A methionine, long, flexible and hydrophobic, sits on a helix of the UPF0102 protein KC933_25315 from Myxococcia. It marks one end of a site that also offers small alanines, positively charged arginines and nearby loops. This protein is the target for a 68-residue minibinder. All structures and binding outcomes here come from computer prediction, not measurement.

Target, possibly one domain of the protein: MPSPTQTFGYAQEMVAEDHLIRAGYHIIERNWRAAGAEIDRVAWDGEILCFVEVRARSRRDYGRPEETVGRAKQRHVVRAATAFLMAFAPGALPMVRFDVVSVQPTPDGEWAVSLFKDAFDAGH

Starting binder: PPSEEKIKEVLERQRKLRKGFLEFVDDIYEEHGLDDDDDDDEELDDFVFHLMISIYIFLQILFIIELQ

Modelled complex:
């Protein structure tokens, strides 16, 4: 049985995924692991292949920019995304994008969800 | 033009090469205990990233050569 913390994290990822689906994304991978890193969701936004990081924020983070992903995490996501492209081996490379979904609890027990398209680039 | 059999043969060989390389990369990070955490080795990350790009480019060139 998962701990309360694990259950809370799973709920946040599912909330984010539902938001992505409602925004028109087509999820193709969940928790993709390769090259020592992980991508929370891989999805199509139209013809754009999106690598999505889900950020769970507490009330203490209220008002801070939600699109900020640390540089080490950016490198790790980019590395896993590169591995995905190598494994997936698309015949023609699609346009790719790195998105962030911020999930914050509200006082009434609901979730505030924000989608930040193109939140960072490969930086290389 | 190359036959369907030749194309399939080249694609399968390329798939095996990509798989082997990705397993090698996985082993590097697993062996050093750096998988999916806050421990950071920027120099290793940069080296591996450039190696992955180089391998990708090499395989694209090889694909073109083998199918001419």
């Amino acid at each position: 049985m998962p701990s309360p913390t694990q259950t809370f994290g799973y709920a946040q990822e599912m909330v984010a995924e539902d938001h992505l689906i409602r925004a028109g994304y087509h999820i193709i991978e969940r928790n993709w692991r390769a090259a020592g890193a992980e991508i929370d969701r891989v999805a199509w936004d139209g013809e754009i292949l999106c690598f999505v990081e889900v950020r769970a924020r507490s009330r203490r983070d209220y008002g801070r920019p939600e699109e900020t992903v640390g540089r080490a995490k950016q490198r790790h996501v980019v590395r896993a995304a590169t591995a995905f492209l190598m494994a997936f081996a698309p015949g023609a490379l699609p346009m790719v994008r790195f998105d962030v979904v911020s999930v914050q609890p509200t006082p009434d027990g609901e979730w505030a969800v924000s989608l930040f398209k193109d939140a960072f680039d490969a930086g290389h | 033009p190359p036959s369907e059999e030749k194309i399939k043969e080249v694609l399968e060989r390329q798939r095996k090469l990509r798989k082997g390389f990705l397993e090698f990369v996985d082993d590097i990070y697993e062996e050093h205990g750096l998988d999916d955490d806050d421990d950071d080795d920027e120099e290793l990350d940069d080296f591996v990233f450039h190696l992955m790009i180089s391998i990708y480019i090499f395989l694209q060139i090889l694909f073109i050569i083998e199918l001419q």

The methionine is target M86. The binder meets the site with two helices and the aspartate-rich loop between them. Each variant is made from the running best and compared with it, beginning with the starting design.

Binder F21, in the first helix, rests against target M86, while V48, in the second, only grazes target R79. What follows from F21->Y and V48->D?

Prediction: The variant is predicted to bind much more weakly, and cannot be placed on the target reliably. Both edits add polarity at hydrophobic positions, which may cost more than an aspartate gains near an arginine.

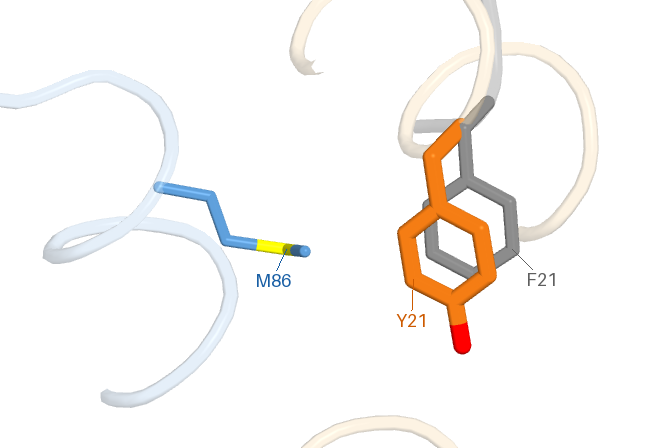
F21->Y beside target M86, with the old side chain gray, the new one orange and target residues blue. These views use one predicted model apiece and draw its polar contacts as dashes; the discussion ignores those that don't recur across predictions.

In the second helix, binder F49 touches target V78, and M52 lies across target T82, A83 and M86. How do F49->Y and M52->Y fare together?

Prediction: Predicted affinity decreases, and the binding position becomes uncertain. A rigid ring may fit the surface under position 52 less well than a flexible methionine, though the edits are not separated here.

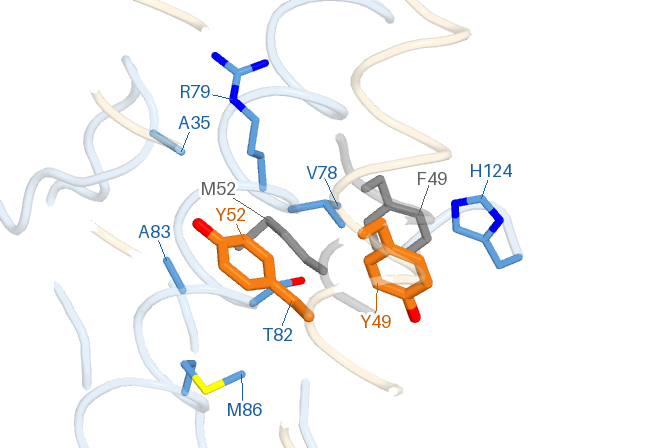
M52->Y and F49->Y near target V78, T82, A83 and M86.

Binder D26, in the first helix, hydrogen-bonds to the backbone of target A35. In the second, E42 leans on target R75, and D45 forms salt bridges with target R75 and R79. What do D26->M, E42->T and D45->W do?

Prediction: Predicted affinity falls sharply, with no dependable model of the complex. Removing negative charges that face arginines is a plausible cause.

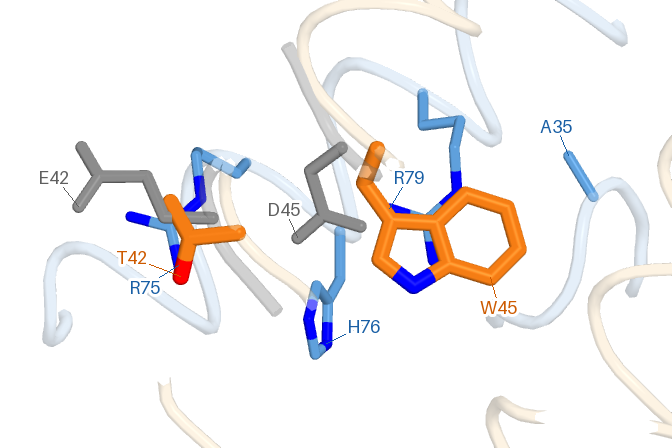
D45->W and E42->T near target R75 and R79, with the variant overlaid on the earlier design's pose.

Binder L22, in the first helix, touches target A83, M86 and A87. D46 brushes target R75, and F49 meets target V78. What comes of L22->V, D46->F and F49->Y?

Prediction: This variant is predicted to bind more weakly, in an uncertain orientation. Trading an acid near R75 for a bulky ring could be responsible, but no edit is isolated.

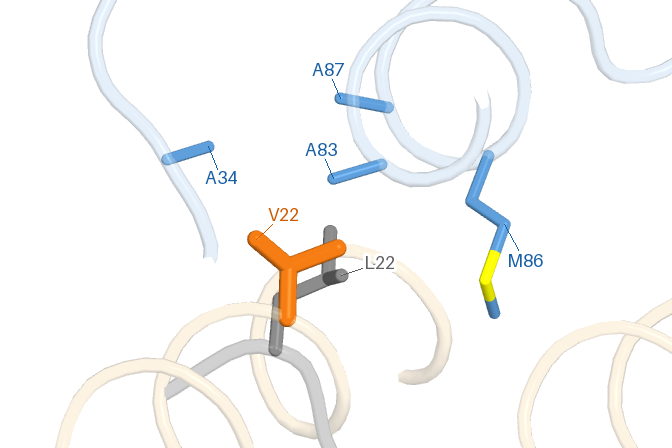
L22->V near target A83, M86 and A87.

The edits D26->E and E42->D keep both charges, lengthening the binder side chain that bonds to target A35 and shortening the one against target R75. How does the design respond?

Prediction: Predicted affinity drops steeply, and no reliable pose emerges. With net charge unchanged, side-chain reach or local conformation probably matters.

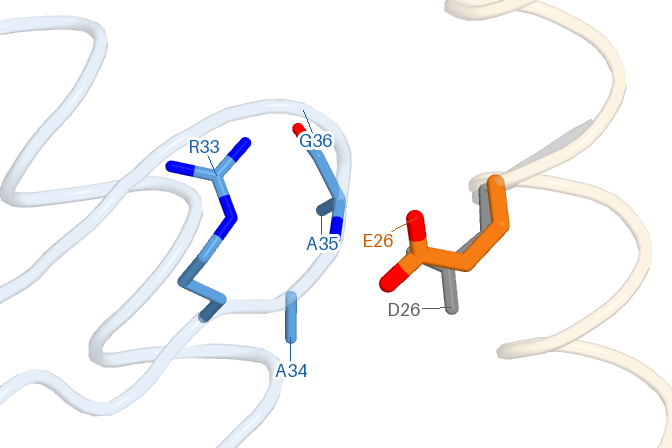
D26->E near target A35 and G36, with the variant overlaid on the earlier design's pose.

Binder D26 bonds to the backbone of target A35, and Y56, in the second helix, just reaches target L93. What is the effect of D26->P and Y56->R?

Prediction: The variant is predicted to bind far more weakly, and its placement is doubtful. Proline may distort the first helix, while arginine brings a charge to a largely hydrophobic patch.

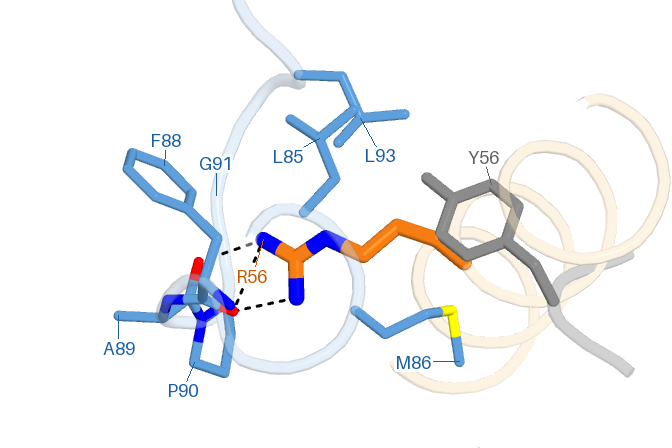
Y56->R near target L85, M86 and L93.

Binder L22 touches target A83, M86 and A87. In the loop, D36 has no consistent partner, while D40 touches target A72 and pairs with target R75. What happens with L22->I, D36->Y and D40->V?

Prediction: Predicted affinity decreases. I22 keeps leucine's partners, Y36 reaches target R33, G36 and A37, and the first helix gains contact with target P90. However, V40 loses steady touch with the target, and binder D45 also loses its salt bridge to R75. The lost charge pairing seems to outweigh the added packing.

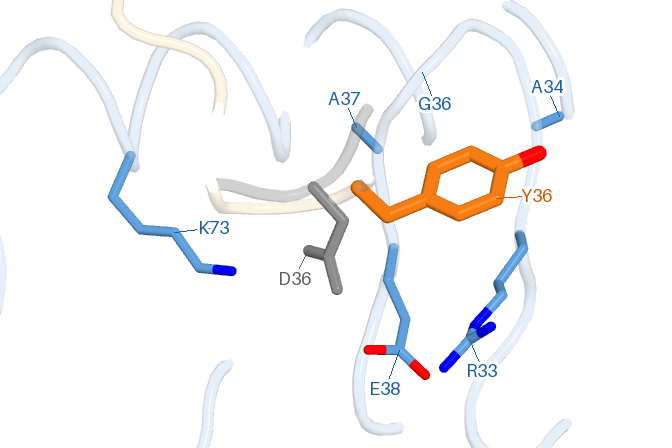
D36->Y near target R33, G36 and A37.

Binder D26 bonds to target A35, and D45 bridges target R75 and R79. What do D26->F and D45->H bring?

Prediction: A large loss of affinity is predicted, with no trustworthy pose. Phenylalanine's ring cannot make the hydrogen bond, and a mostly neutral histidine is probably a poor substitute for an acid between arginines.

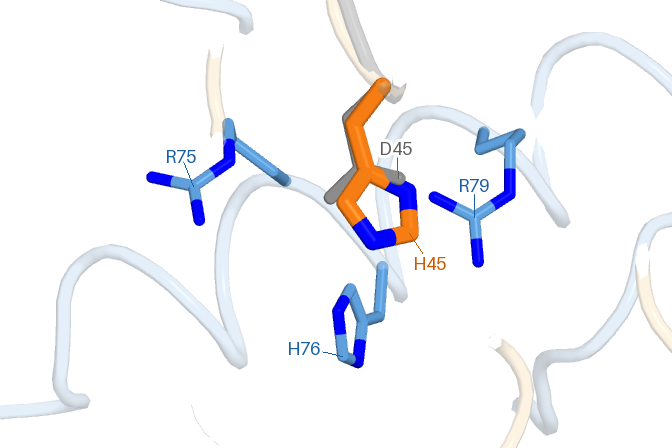
D45->H near target R75 and R79, with the variant overlaid on the earlier design's pose.

In the binder loop, D35 skims target G36, and D36 has no regular contact. How does the pair D35->Q and D36->F perform?

Prediction: It is predicted to bind more weakly. Neither new residue engages the target consistently, so the contacts do not explain the decrease.

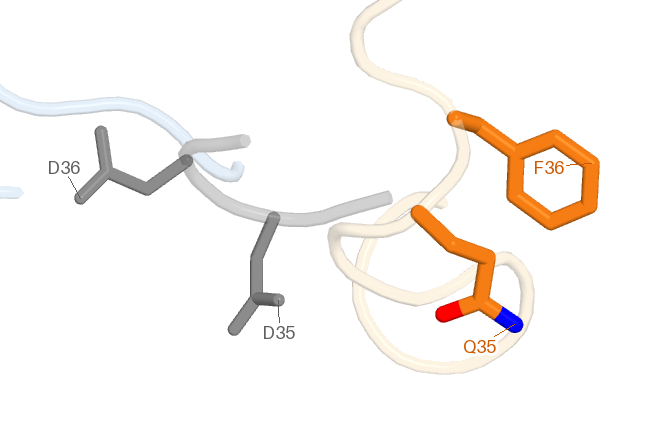
D36->F and D35->Q, with the old binder overlaid on the new pose and no target residue close enough to draw.

Binder R18, in the first helix, lies against target M86 and hydrogen-bonds to its backbone. L34, in the loop, grazes target G36, and F49 touches target V78. What results from R18->Q, L34->Q and F49->S?

Prediction: Predicted affinity goes down, and the arrangement of the complex is unclear. Small, polar serine cannot cover V78 as a ring does, which may contribute.

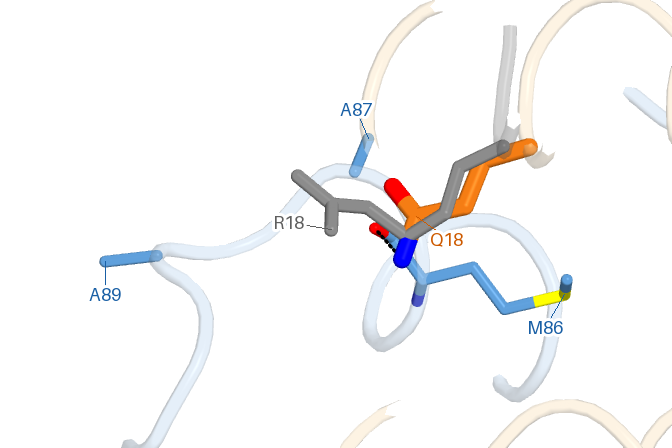
R18->Q near target M86 and A87.

Binder L22 sits against target A83, M86 and A87, and L34 lightly touches target G36. Where do L22->F and L34->I lead?

Prediction: The variant is predicted to bind much more weakly, without a credible pose. Phenylalanine may be too bulky where the binder helix approaches the target's alanines, although the loop edit could share the blame.

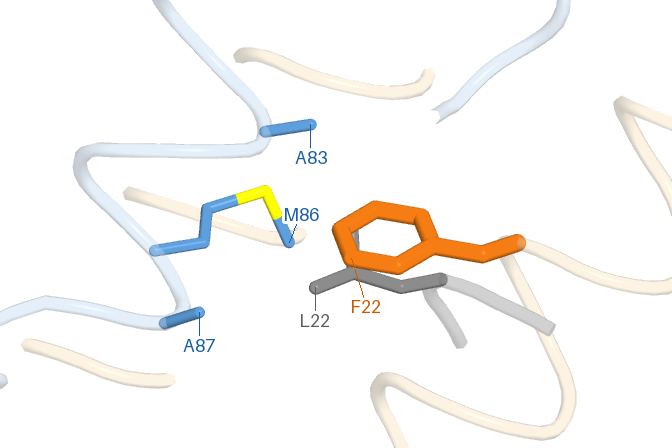
L22->F near target A83, M86 and A87.

Binder D35 is at the edge of target G36, and M52 spans target T82, A83 and M86. What about D35->S with M52->G?

Prediction: Predicted affinity decreases greatly, and the pose is unreliable. Glycine removes a central hydrophobic side chain and tends to destabilize helices, making it the likelier cause.

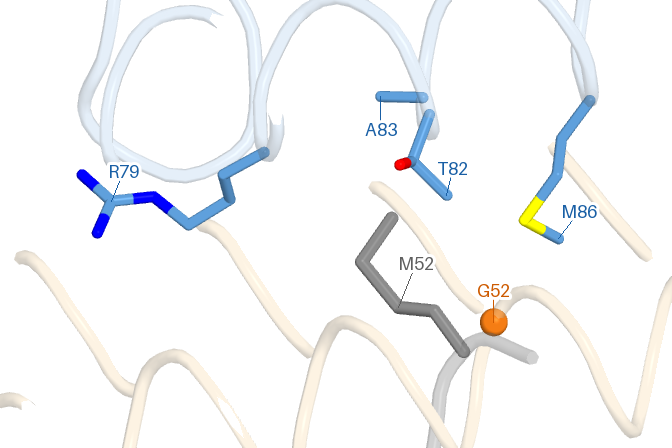
M52->G near target T82, A83 and M86.

In the binder loop, D35 and D37 brush target G36 and H76 respectively, while D40 touches target A72 and pairs with target R75. What do D35->N, D37->A and D40->I change?

Prediction: The design is predicted to bind more weakly, with its position in doubt. As with valine earlier, a hydrophobic residue at 40 cannot pair with R75, which may be part of the reason.

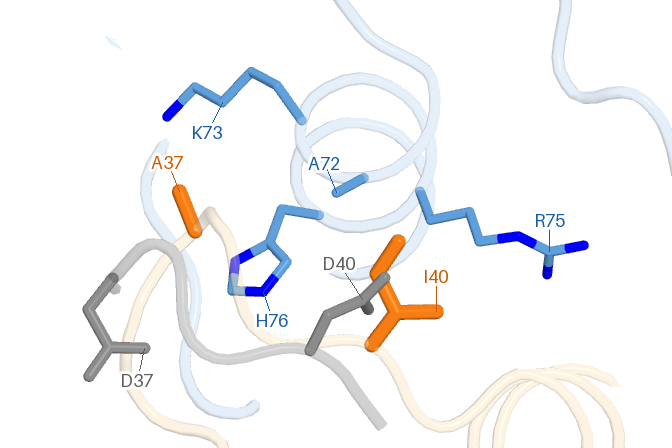
D40->I and D37->A near target A72, K73, R75 and H76.

Binder R18 touches target M86 and bonds to its backbone, L22 meets target A83, M86 and A87, and D35 skims target G36. What follows from R18->V, L22->V and D35->A?

Prediction: Predicted affinity increases, and this variant becomes the running best, with all three edits carried forward. V18 gives up the hydrogen bond but nestles against target M86 and A87. V22 meets target A34, A35 and A83, while binder A35 still only skims target G36. Elsewhere, binder L11 reaches target P90, D37 pairs with target K73, and M52 touches target R79. Compact side chains may let the first helix settle more snugly. L22->V also appeared in a variant predicted to be weaker, so the accompanying edits matter.

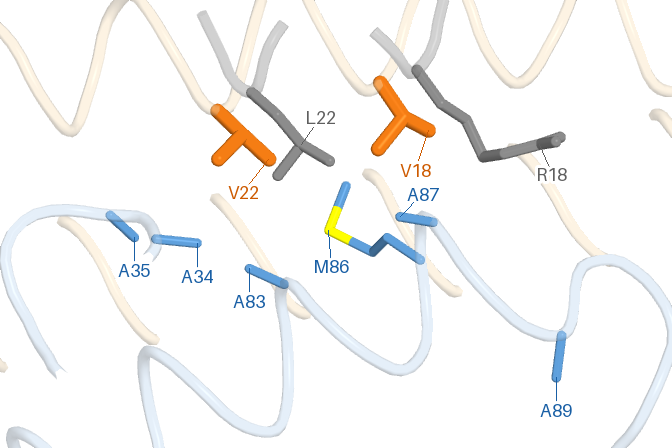
L22->V and R18->V near target A35, A83, M86 and A87.

Binder D39, in the loop, hydrogen-bonds through its backbone to target H76, and I55, in the second helix, touches target M86. What is the effect of D39->G and I55->V?

Prediction: The variant is predicted to bind more tightly, so both edits join the running best. G39 keeps the backbone bond, and V55 still meets M86. Binder D37 gains a hydrogen bond to target H76 and contact with target A37. Glycine may help the loop bend toward the target, though its share cannot be separated from valine's.

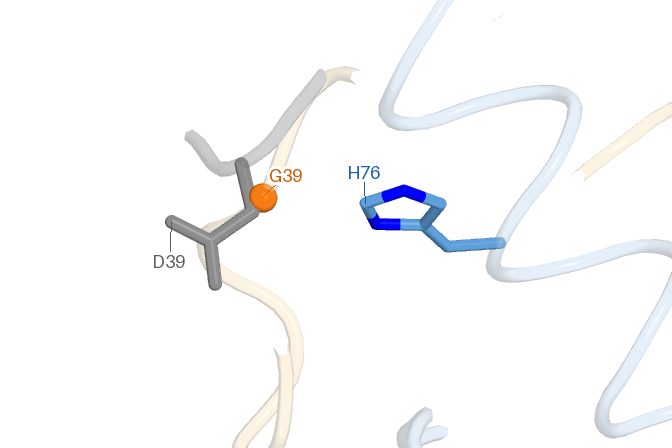
D39->G beside target H76.

In the running best, binder D26 touches target A35 and hydrogen-bonds to the backbone of target A35 and G36. Binder D36 remains without a steady partner. How do D26->Q and D36->G fare?

Prediction: Predicted affinity rises, and the running best takes on both edits. Q26 stays against target A35 without the hydrogen bonds. Binder G36 now uses its backbone to bond with target H76 and the backbone of target G36. Binder F49 gains target H124, while D37 loses its recent contacts with target A37 and H76, and M52 loses one with target A35.

The new backbone bonds probably compensate for those given up. Every earlier variant that replaced D26 is predicted to be far weaker, yet the aspartate is evidently dispensable in this setting.

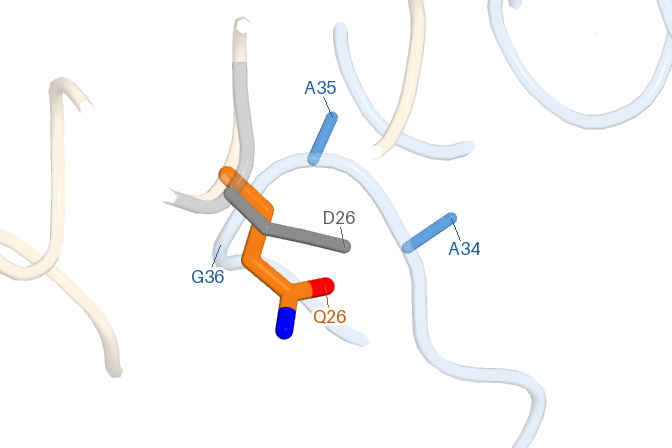
D26->Q near target A34, A35 and G36.

In the second helix, binder F49 touches target V78 and H124, and Q60 hydrogen-bonds to the backbone of target G91. What comes of F49->Y and Q60->M?

Prediction: Predicted affinity is essentially unchanged, and the running best stays. Y49 keeps the same partners, M60 trades the hydrogen bond for contact with target L93, and binder M52 regains target M86. Tyrosine seems tolerable at 49, which suggests that the earlier losses involving it owe more to the other edits or to the older design.

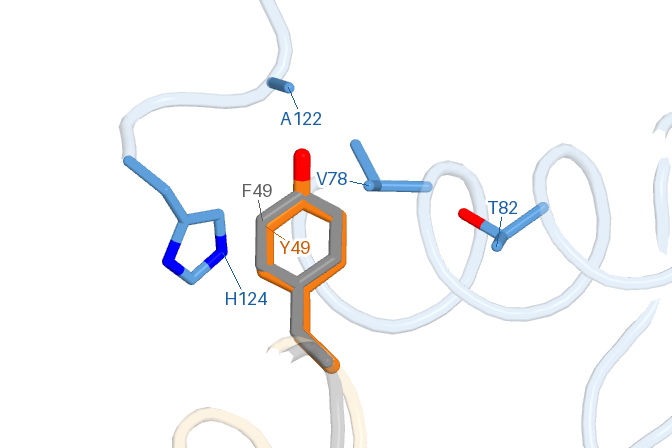
F49->Y near target V78 and H124.

Binder V18 lies against target M86 and A87, and F63, in the second helix, against target P90 and G91. What happens with V18->M and F63->W?

Prediction: This variant is predicted to bind more weakly, so neither edit is kept. M18 touches only M86 and W63 only G91, and binder V22 loses target A35. Binder M52 and Y56 gain contact with target M86 and L93 respectively, but the larger side chains apparently fit the surface less well.

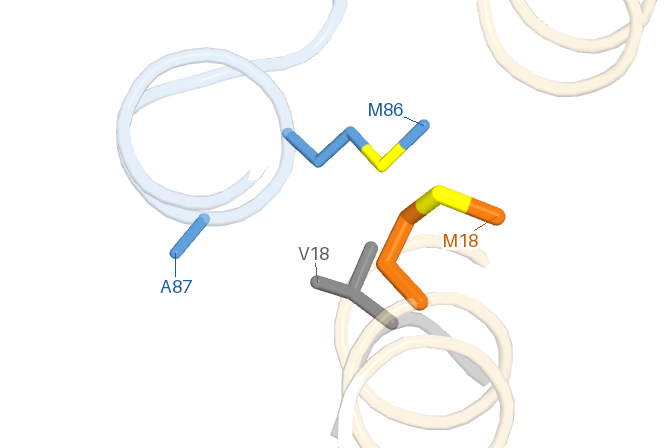
V18->M near target M86 and A87.

Binder M52 covers target R79, T82 and A83, and Y56 rests on target L85 and M86. What do M52->E and Y56->D do?

Prediction: Predicted affinity falls sharply, and the complex has no reliable pose. Despite R79 nearby, this patch is mostly nonpolar, and burying acids against it is probably costly.

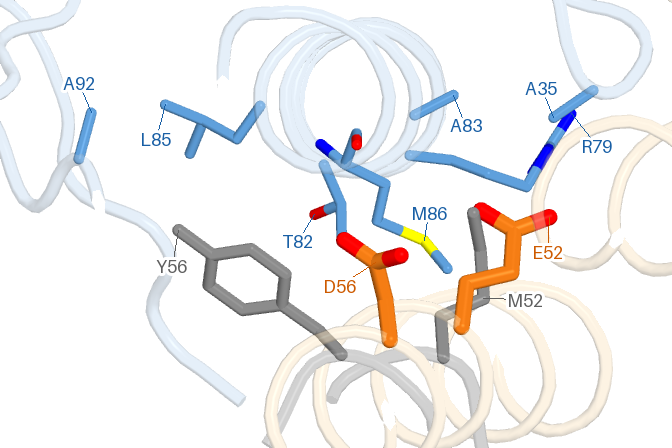
M52->E and Y56->D near target R79, T82, L85 and M86, with the variant overlaid on the earlier design's pose.

The overall best design carries R18->V, L22->V, D26->Q, D35->A, D36->G, D39->G and I55->V. It is predicted to bind far more tightly than the start, and its modelled interface is confident.

Final binder: PPSEEKIKEVLERQRKLVKGFVEFVQDIYEEHGLAGDDGDDEELDDFVFHLMISVYIFLQILFIIELQ

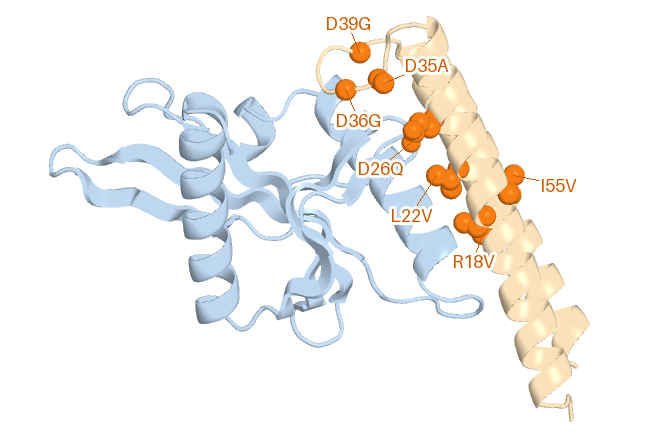
The final complex, with the target pale blue, the binder pale orange and side chains that differ from the start as orange spheres.

Because the edits come in groups, lessons about single positions remain inferences. Around target M86, the predictions favor close hydrophobic packing: compact valines at binder positions 18, 22 and 55, with aromatic F21 and Y56. Flexible M52 covers the neighboring stretch of target helix, a phenylalanine or tyrosine at 49 meets target V78 and H124, and L11 and F63 reach target P90.

At the charged end, the predictions favor keeping binder D40, E42 and D45 against target R75, with D45 and Y29 engaging target R79 and D37 pairing with target K73. In the binder loop, they favor alanine at 35 and glycines at 36 and 39, where the backbone supplies hydrogen bonds to target G36 and H76. Glutamine suits position 26 alongside that remodelled loop.

The predictions argue against extra bulk at 22, large rings at 36, a charge at 56, and glycine, tyrosine or glutamate at 52. They also disfavor replacing the acids at 40 and 45, which tie the binder to the target's arginines.